The binder covers a patch of the ribonuclease P protein component from the Terrabacteria group, where the exposed face of a β-sheet meets neighboring helices and loops. Aromatic and aliphatic side chains lie across this surface, with lysines and arginine around the rim.

Target sequence: MLPGQYRLKNKKAFDATYRNHKIVSDSVITIYCGKSKKDSSLPTRFGFVVSKKYNKRAVKRNRIKRLMRECVRLAIKEKKLDKLNNYMSFIIMPKVSENSFKLKLKDVENSFYKLIQKIK

Starting minibinder, 74 residues: MEEEYKEIAKHGKKIYAKYGIDFDKQMSQIDSPEYFISTALHHMYFIVEMDLDDNGGKDEESKALLKKIEKALQ

In silico complex, binder last:
Amino acid sequence: MLPGQYRLKNKKAFDATYRNHKIVSDSVITIYCGKSKKDSSLPTRFGFVVSKKYNKRAVKRNRIKRLMRECVRLAIKEKKLDKLNNYMSFIIMPKVSENSFKLKLKDVENSFYKLIQKIK
Amino acid sequence: MEEEYKEIAKHGKKIYAKYGIDFDKQMSQIDSPEYFISTALHHMYFIVEMDLDDNGGKDEESKALLKKIEKALQ
């Protein structure tokens, strides 16, 4: 479970993250990078969005959302997010694809770690 | 696909302006050249879908754009 201090809380915070900020993506996920922190003591917050177009079934949408949350939770637990600590927020979204129902945690992790290397 | 994207982008740019979003600036933030079209299509879908939810789902131009994007993503 991703602790609440690391979660985006409201629509305003989501809007501030996805508008006019850097976007990195591959075939699996897209990451929206929010603005830089003014105060390094503030926690970085994450949002996870799954469009109804990703899958008609809520169970499948909830599954990919859980995989993305678990990916970030493990990255925080293992202290692998030092590069991201300079940013206020991120939004992570899956891409629609024919094989998206076959995604496993490792697939999401591989994309996540590759993409965060592009964020400076 | 590139030709279909150009028409979708023209439509998306007009709608983004209504939301107060600079479309060209937003698309220039995509730092993934080999996934640019796919990312831009998903971005437009996400933004338009979210804004429709905010205004009761009644904007016909936005609905038409979503349908175009859905077809392009198939």
């Amino acid at each position: 479970m991703l602790p609440g201090q690391y979660r985006l809380k409201n629509k305003k915070a989501f809007d501030a993250t996805y508008r006019n900020h850097k976007i990195v993506s591959d075939s699996v996920i897209t990451i929206y990078c929010g603005k830089s922190k003014k105060d390094s003591s503030l926690p970085t917050r994450f949002g996870f969005v799954v469009s109804k177009k990703y899958n008609k079934r809520a169970v499948k949408r909830n599954r990919i959302k859980r995989l993305m949350r678990e990916c970030v939770r493990l990255a925080i637990k293992e202290k692998k997010l030092d590069k991201l600590n300079n940013y206020m927020s991120f939004i992570i979204m899956p891409k629609v694809s024919e094989n998206s129902f076959k995604l496993k945690l490792k697939d999401v992790e591989n994309s996540f770690y590759k993409l965060i290397q592009k964020i400076k | 696909m590139e030709e279909e994207y150009k028409e979708i982008a023209k439509h998306g740019k007009k709608i983004y302006a209504k939301y107060g979003i600079d479309f060209d600036k937003q698309m220039s933030q995509i730092d993934s050249p080999e996934y640019f079209i796919s990312t831009a299509l998903h971005h437009m879908y996400f933004i338009v879908e979210m804004d429709l939810d905010d205004n009761g789902g009644k904007d016909e131009e936005s609905k038409a754009l979503l349908k175009k994007i859905e077809k392009a993503l198939q």

All structures and binding effects here are computed predictions, not measurements. Each trial is compared with the incumbent, the best design so far. Swaps are always in the binder, and target residues are identified as such.

## Trial 1

Due to Q26T+T39Y+F46I, the predicted interaction is badly undermined, with no reliable placement of the binder. In the incumbent, Q26 in helix 2 hydrogen-bonds to the backbone of target Y18 and N20. In helix 3, T39 bonds to target S25 and K95, while F46 nestles among target Y18, Y32, V49 and M93. Lost reach, added bulk or a missing ring could each be responsible.

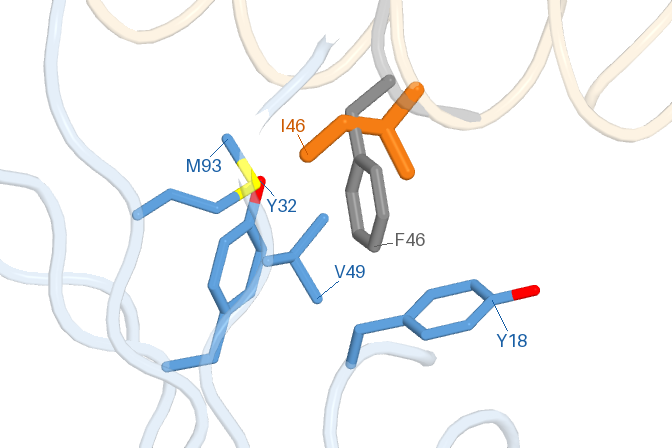
F46I overlaid on the incumbent's pose near target Y18, Y32, V49 and M93, with the old side chain gray, the new one orange and target residues blue. The close-ups each come from a single predicted structure, whose polar contacts are dashed; the text counts only contacts that most of the models share.

## Trial 2

If you make Q26Y+Y35E+D54E, predicted binding drops steeply. Besides replacing the amide at 26, this removes the loop tyrosine lying against target D26 and S27, and lengthens the helix 3 acid paired with target K11. The variant does not dock convincingly. Glutamate beside target D26 could be repulsive, though nothing isolates that effect.

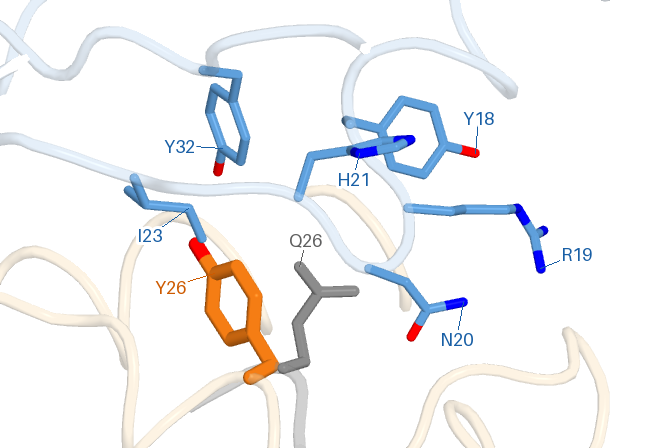
Q26Y overlaid on the incumbent's pose near target Y18, R19, N20 and H21.

## Trial 3

The predicted effect of Q26F+Y35E+D54E is strongly detrimental, and the binding geometry is again uncertain. Phenylalanine cannot make the side-chain hydrogen bonds of Q26. But the other two swaps are shared with the previous trial, so the ring need not be the culprit.

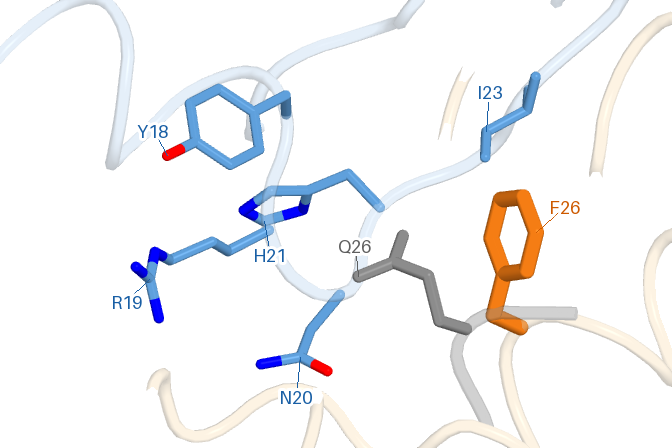
Q26F overlaid on the incumbent's pose near target Y18, R19, N20 and H21.

## Trial 4

The S38A variant is predicted to bind far worse. S38, in helix 3, offers its hydroxyl to target K95, and alanine removes just that group. No dependable complex emerges, which suggests that this small polar contact helps locate the helix.

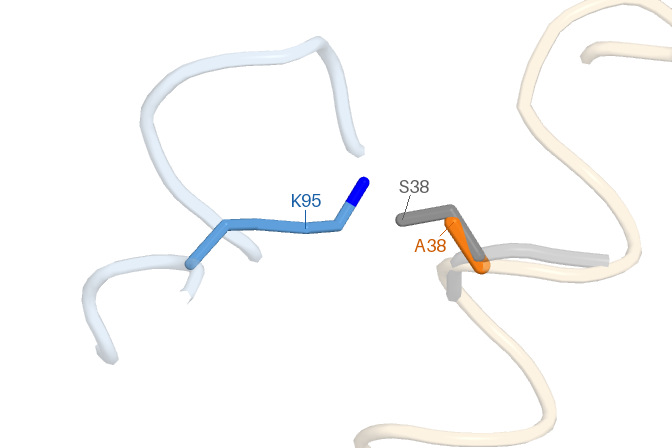
S38A overlaid on the incumbent's pose beside target K95.

## Trial 5

For S32D+Y35N+H43T, the computed verdict is an impaired binder. Loop residue S32 hydrogen-bonds to the backbone of target S25, Y35 covers target D26 and S27, and H43 in helix 3 touches target Y32. The variant's position is too uncertain to assign new contacts, but adding charge and removing a ring may unsettle the loop.

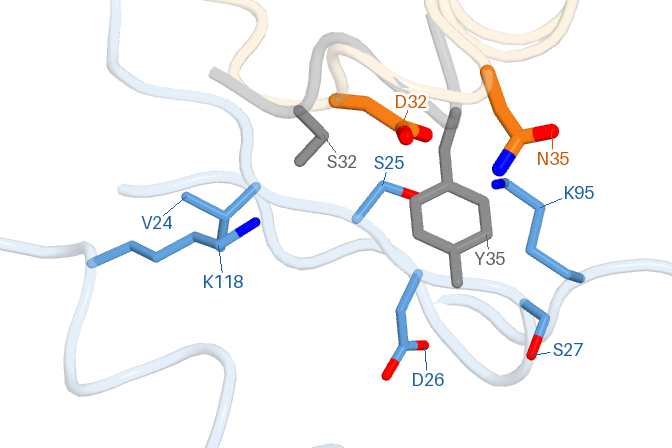
S32D and Y35N near target V24, S25, D26 and S27.

## Trial 6

On Y35N+H42T+H43I, the predicted call is much worse, without a trustworthy docking arrangement. All three swaps remove rings from the interface. H42, in helix 3, leans against target K95 and V96 and hydrogen-bonds to the latter's backbone. Threonine may be too short for that job, although its share of the damage is unknown.

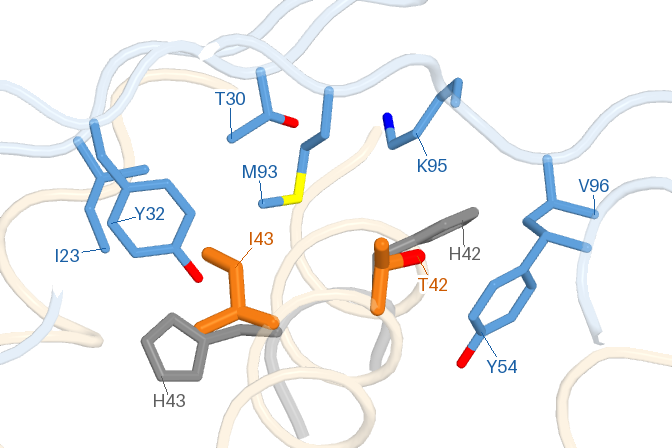
H43I and H42T near target Y32, M93, K95 and V96.

## Trial 7

With I30M, the modelled interaction is severely weakened. Loop residue I30 rests against target I23, between binder residues 29 and 31, which both bond to that same target residue through their backbones. The variant finds no well-defined position. Flexible methionine may support this strand-like pairing less well than β-branched isoleucine.

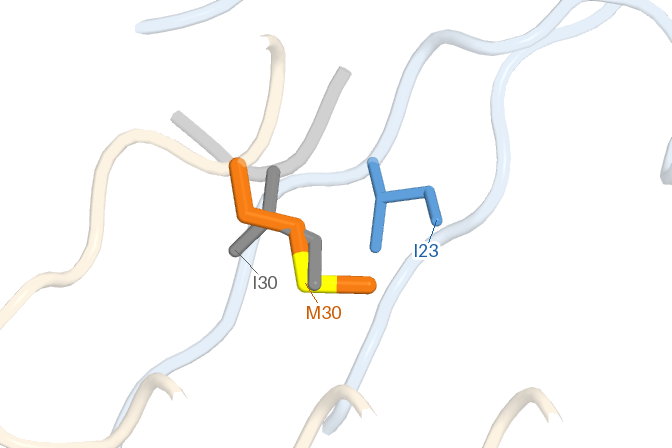
I30M beside target I23.

## Trial 8

Make H43T+Y45F+D54E, all in helix 3, and predicted binding goes up. T43 keeps the histidine's contact with target Y32 and adds a hydrogen bond to it. F45 still lies against target K53, and E54 retains the salt bridge to target K11. Some contacts lapse, including Q26 with target R19 and E49 with target S51.

The new hydrogen bond is an attractive explanation, but the swaps are not separated. H43T and D54E, both seen in earlier losing combinations, are evidently tolerable here. This becomes the incumbent.

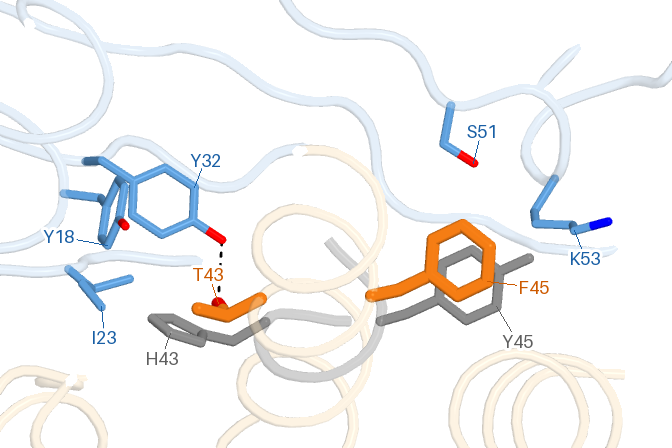
H43T and Y45F near target Y32, S51 and K53.

## Trial 9

The effect of Q29R on computed binding is very unfavorable. Q29, in helix 2, touches target H21 and pairs backbone to backbone with target I23. Arginine brings length and positive charge close to target R19 and K22, but the complex is too poorly defined to show whether that is the trouble.

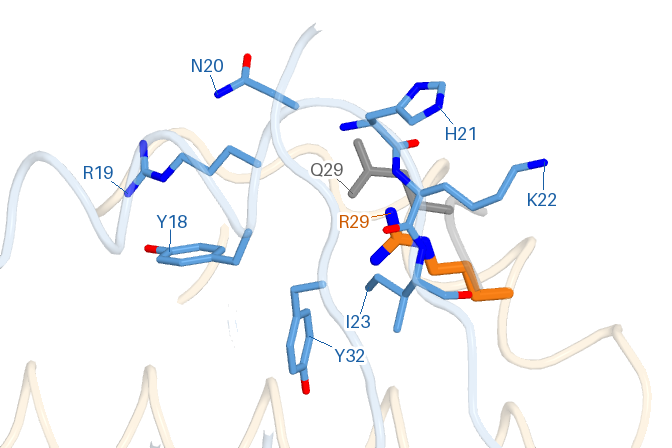
Q29R overlaid on the incumbent's pose near target R19, H21, K22 and I23.

## Trial 10

The Y16F variant is predicted to bind better and becomes the incumbent. Neither ring at this helix 1 position makes lasting contact with the target. Elsewhere, Q26 regains contact with target R19 and bonds to the backbone of target N20, while Q29 meets target K22 again. Removing the hydroxyl may adjust the binder's internal packing and so seat helix 2 better.

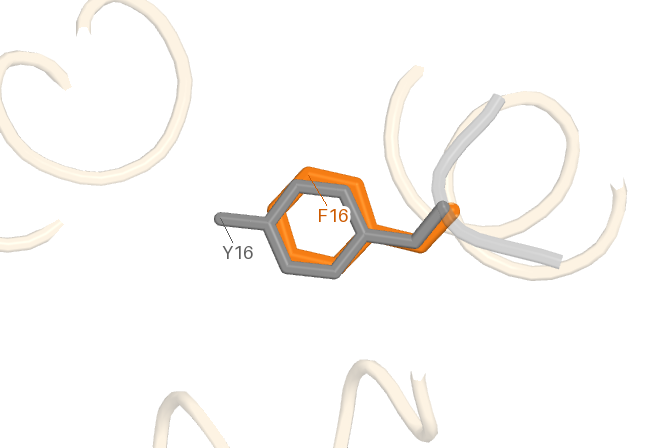
Y16F, with no target residue close enough to be drawn.

## Trial 11

For Q29R on this new background, the predicted verdict is a greatly impaired binder. R29 keeps the backbone pairing with target I23 and gains a hydrogen bond to the backbone of target R19, but gives up glutamine's contact with target K22. Binder K25 loses touch with target N20, and Q26 loses its links to target R19 and N20. The added bond evidently does not guarantee a gain.

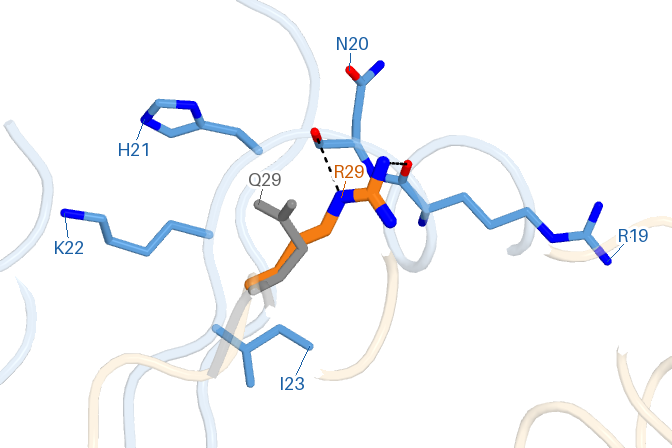
Q29R near target R19, N20, H21, K22 and I23.

## Trial 12

Q29R+D51K+N55S draws a computed call of far worse, with no settled binding mode. In helix 3, D51 forms salt bridges with target K11 and R19, while N55 has no persistent target contact. The variant replaces an attractive charge and adds two positive side chains near a basic rim, which may be costly in this combination.

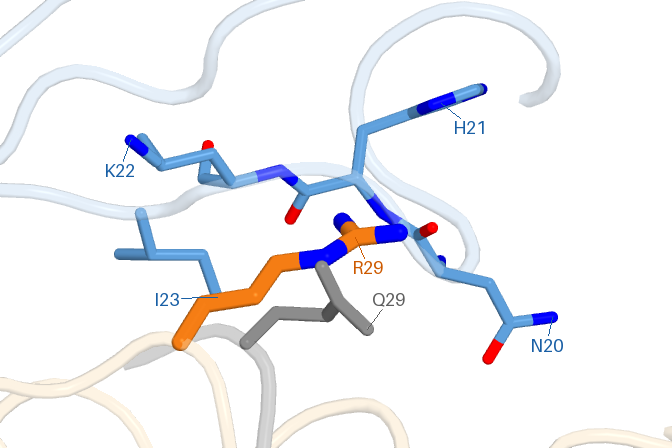
Q29R overlaid on the incumbent's pose near target N20, H21, K22 and I23.

## Trial 13

Due to Q26F+Y35N+M50R, the predicted interaction is greatly weakened and the binder cannot be placed reliably. M50, in helix 3, fits against target K11, F14 and Y18, a largely nonpolar setting beside a positive charge that should suit arginine poorly. The amide at 26 and the ring at 35 also disappear, so the blame cannot be assigned.

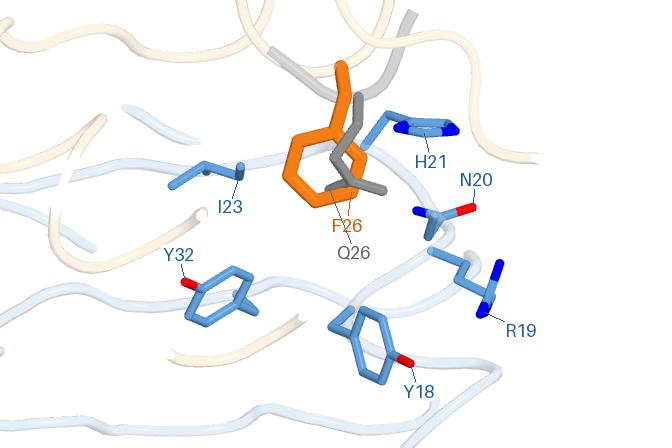
Q26F near target Y18, R19, N20 and H21.

## Trial 14

If you make Q29R+D51K+D53E, predicted binding rises, giving a new incumbent. R29 again bonds to the backbone of target R19 and lies along target H21 and I23. K51 trades the aspartate's salt bridges for one with target D15, although it sits near the like charge of target R19. Position 53, in helix 3, has no stable target contact before or after.

Binder K25 and Q26 lose the same contacts as in trial 11, so those losses cannot by themselves explain that result. Nor is D51K a sufficient rescue, since trial 12 includes it. The gain belongs to the combination, and the contacts do not reveal why.

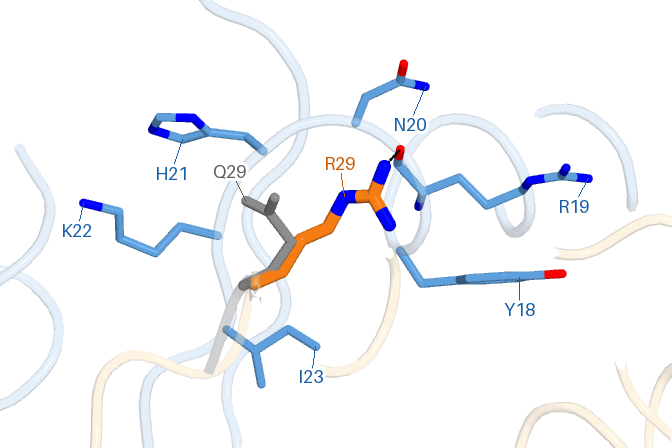
Q29R near target Y18, R19, H21 and I23.

## Trial 15

The predicted effect of D31Q is sharply detrimental. Glutamine at this loop position still touches target K22, preserves the backbone pairing with target I23, and even adds a hydrogen bond to the backbone of target K120. What disappears is the salt bridge to target K22, so the negative charge is probably what matters.

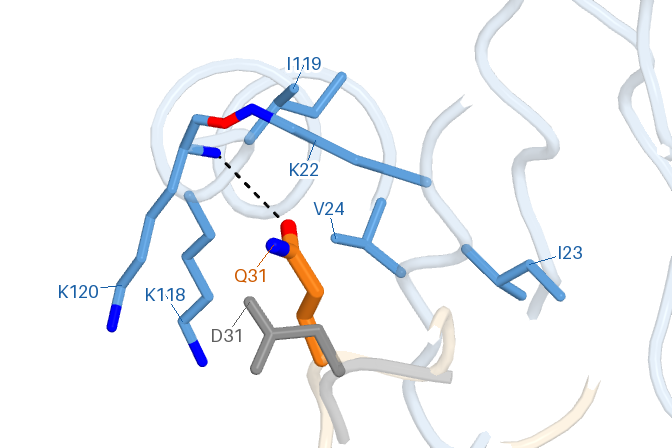
D31Q near target K22, I23 and K120.

## Trial 16

The I21S+Q26V+F45I variant is expected to bind far worse and has no credible docked position. Loop residue I21 lies against target R19, Q26 bonds to the backbone of target Y18, and F45 covers target S51 and K53. Serine offers less nonpolar surface, valine has no polar group, and isoleucine branches close to the helix backbone. Any of these could contribute.

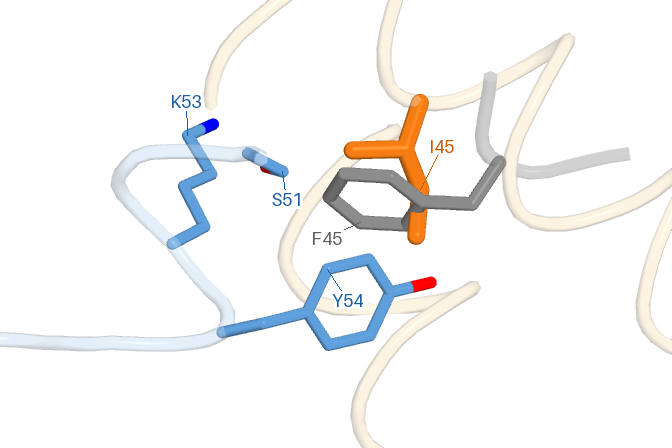
F45I overlaid on the incumbent's pose near target S51, K53 and Y54.

## Trial 17

For F45L, the computed verdict is an improved binder, and it takes over as incumbent. Leucine keeps the contacts with target S51 and K53, so no ring is needed. Nearby, H42 now reaches target M93, and E49 settles against target S51 and bonds to the backbone of target K52. The smaller side chain may let helix 3 sit more snugly. Farther along, K51 loses its salt bridge to target D15, while E54 is relieved of its proximity to that same acid.

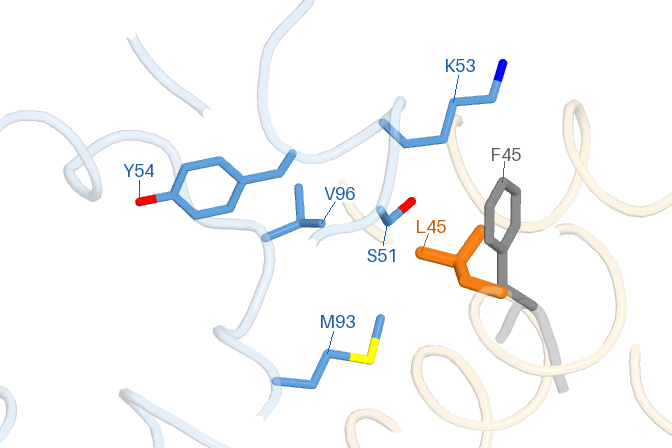
F45L near target S51, K53, M93 and V96.

## Trial 18

On G20Y+S32T+L66E, the predicted call is much worse, leaving the complex ill-defined. Loop residue G20 hydrogen-bonds through its backbone to target R19, S32 fits against target S25, and L66 in helix 4 only grazes target K53. Replacing glycine may strain the turn, threonine may crowd its site, and glutamate could disturb the binder's own packing. The trial cannot distinguish these possibilities.

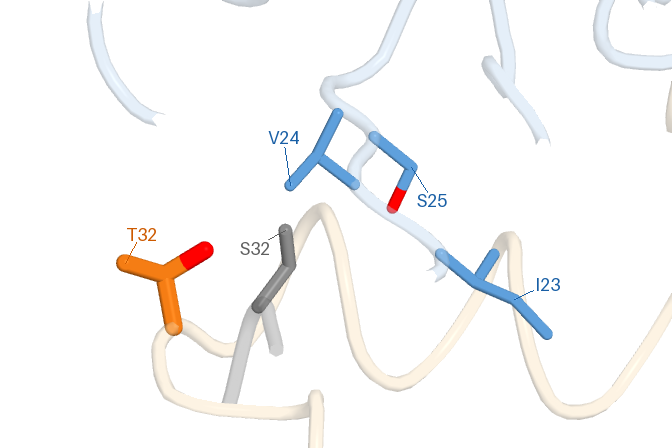
S32T overlaid on the incumbent's pose near target I23, V24 and S25.

## Trial 19

With E49K, the modelled interaction is heavily undermined, and no secure docking remains. E49, in helix 3, hydrogen-bonds to target S51 and the backbone of target K52. Lysine cannot accept hydrogen bonds as a carboxylate does, and it brings positive charge toward target K52 and K53. Both changes plausibly hurt.

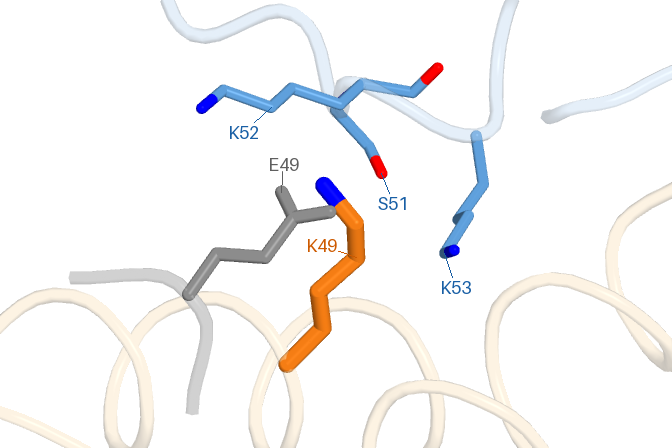
E49K overlaid on the incumbent's pose near target S51, K52 and K53.

## The final design

The best design is the incumbent from trial 17, carrying Y16F+Q29R+H43T+Y45L+D51K+D53E+D54E. It is predicted to bind far better than the start, with a confidently modelled interface.

Final sequence: MEEEYKEIAKHGKKIFAKYGIDFDKQMSRIDSPEYFISTALHTMLFIVEMKLEENGGKDEESKALLKKIEKALQ

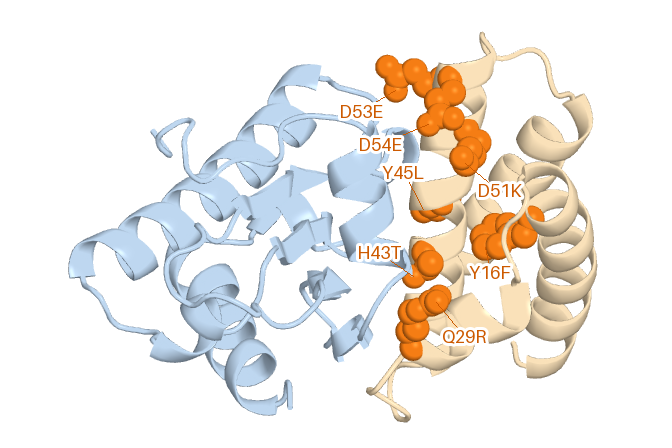
The whole final complex, with the target pale blue, the binder pale orange and side chains that differ from the start as orange spheres.

## What this target wants

The predictions favor a nonpolar center on helix 3, with F46 among target Y18, Y32, V49, I91 and M93, and I47 and M50 against target Y18. Around it sit polar partners: S38 and T39 for target K95, H42 for the backbone of target V96, and T43 for target Y32. Of these, only S38 is tested alone. Leucine is preferred to phenylalanine at 45, and phenylalanine to tyrosine at 16, away from the interface.

Along the target's strand edge, the models favor backbone pairing with target I23, supported by branched I30 and acidic D31. Q26, S32 and Y35 are sensible to keep, although they are only ever replaced in combinations that lose.

The basic rim mostly favors acids: D31 for target K22, E49 beside target S51 and K52, E54 for target K11, and E70 for target K53. The predictions argue against neutralizing 31, reversing the charge at 49, removing the hydroxyl at 38 or putting methionine at 30. Added positive charge calls for caution, since R29 is favored only in the company of both K51 and E53.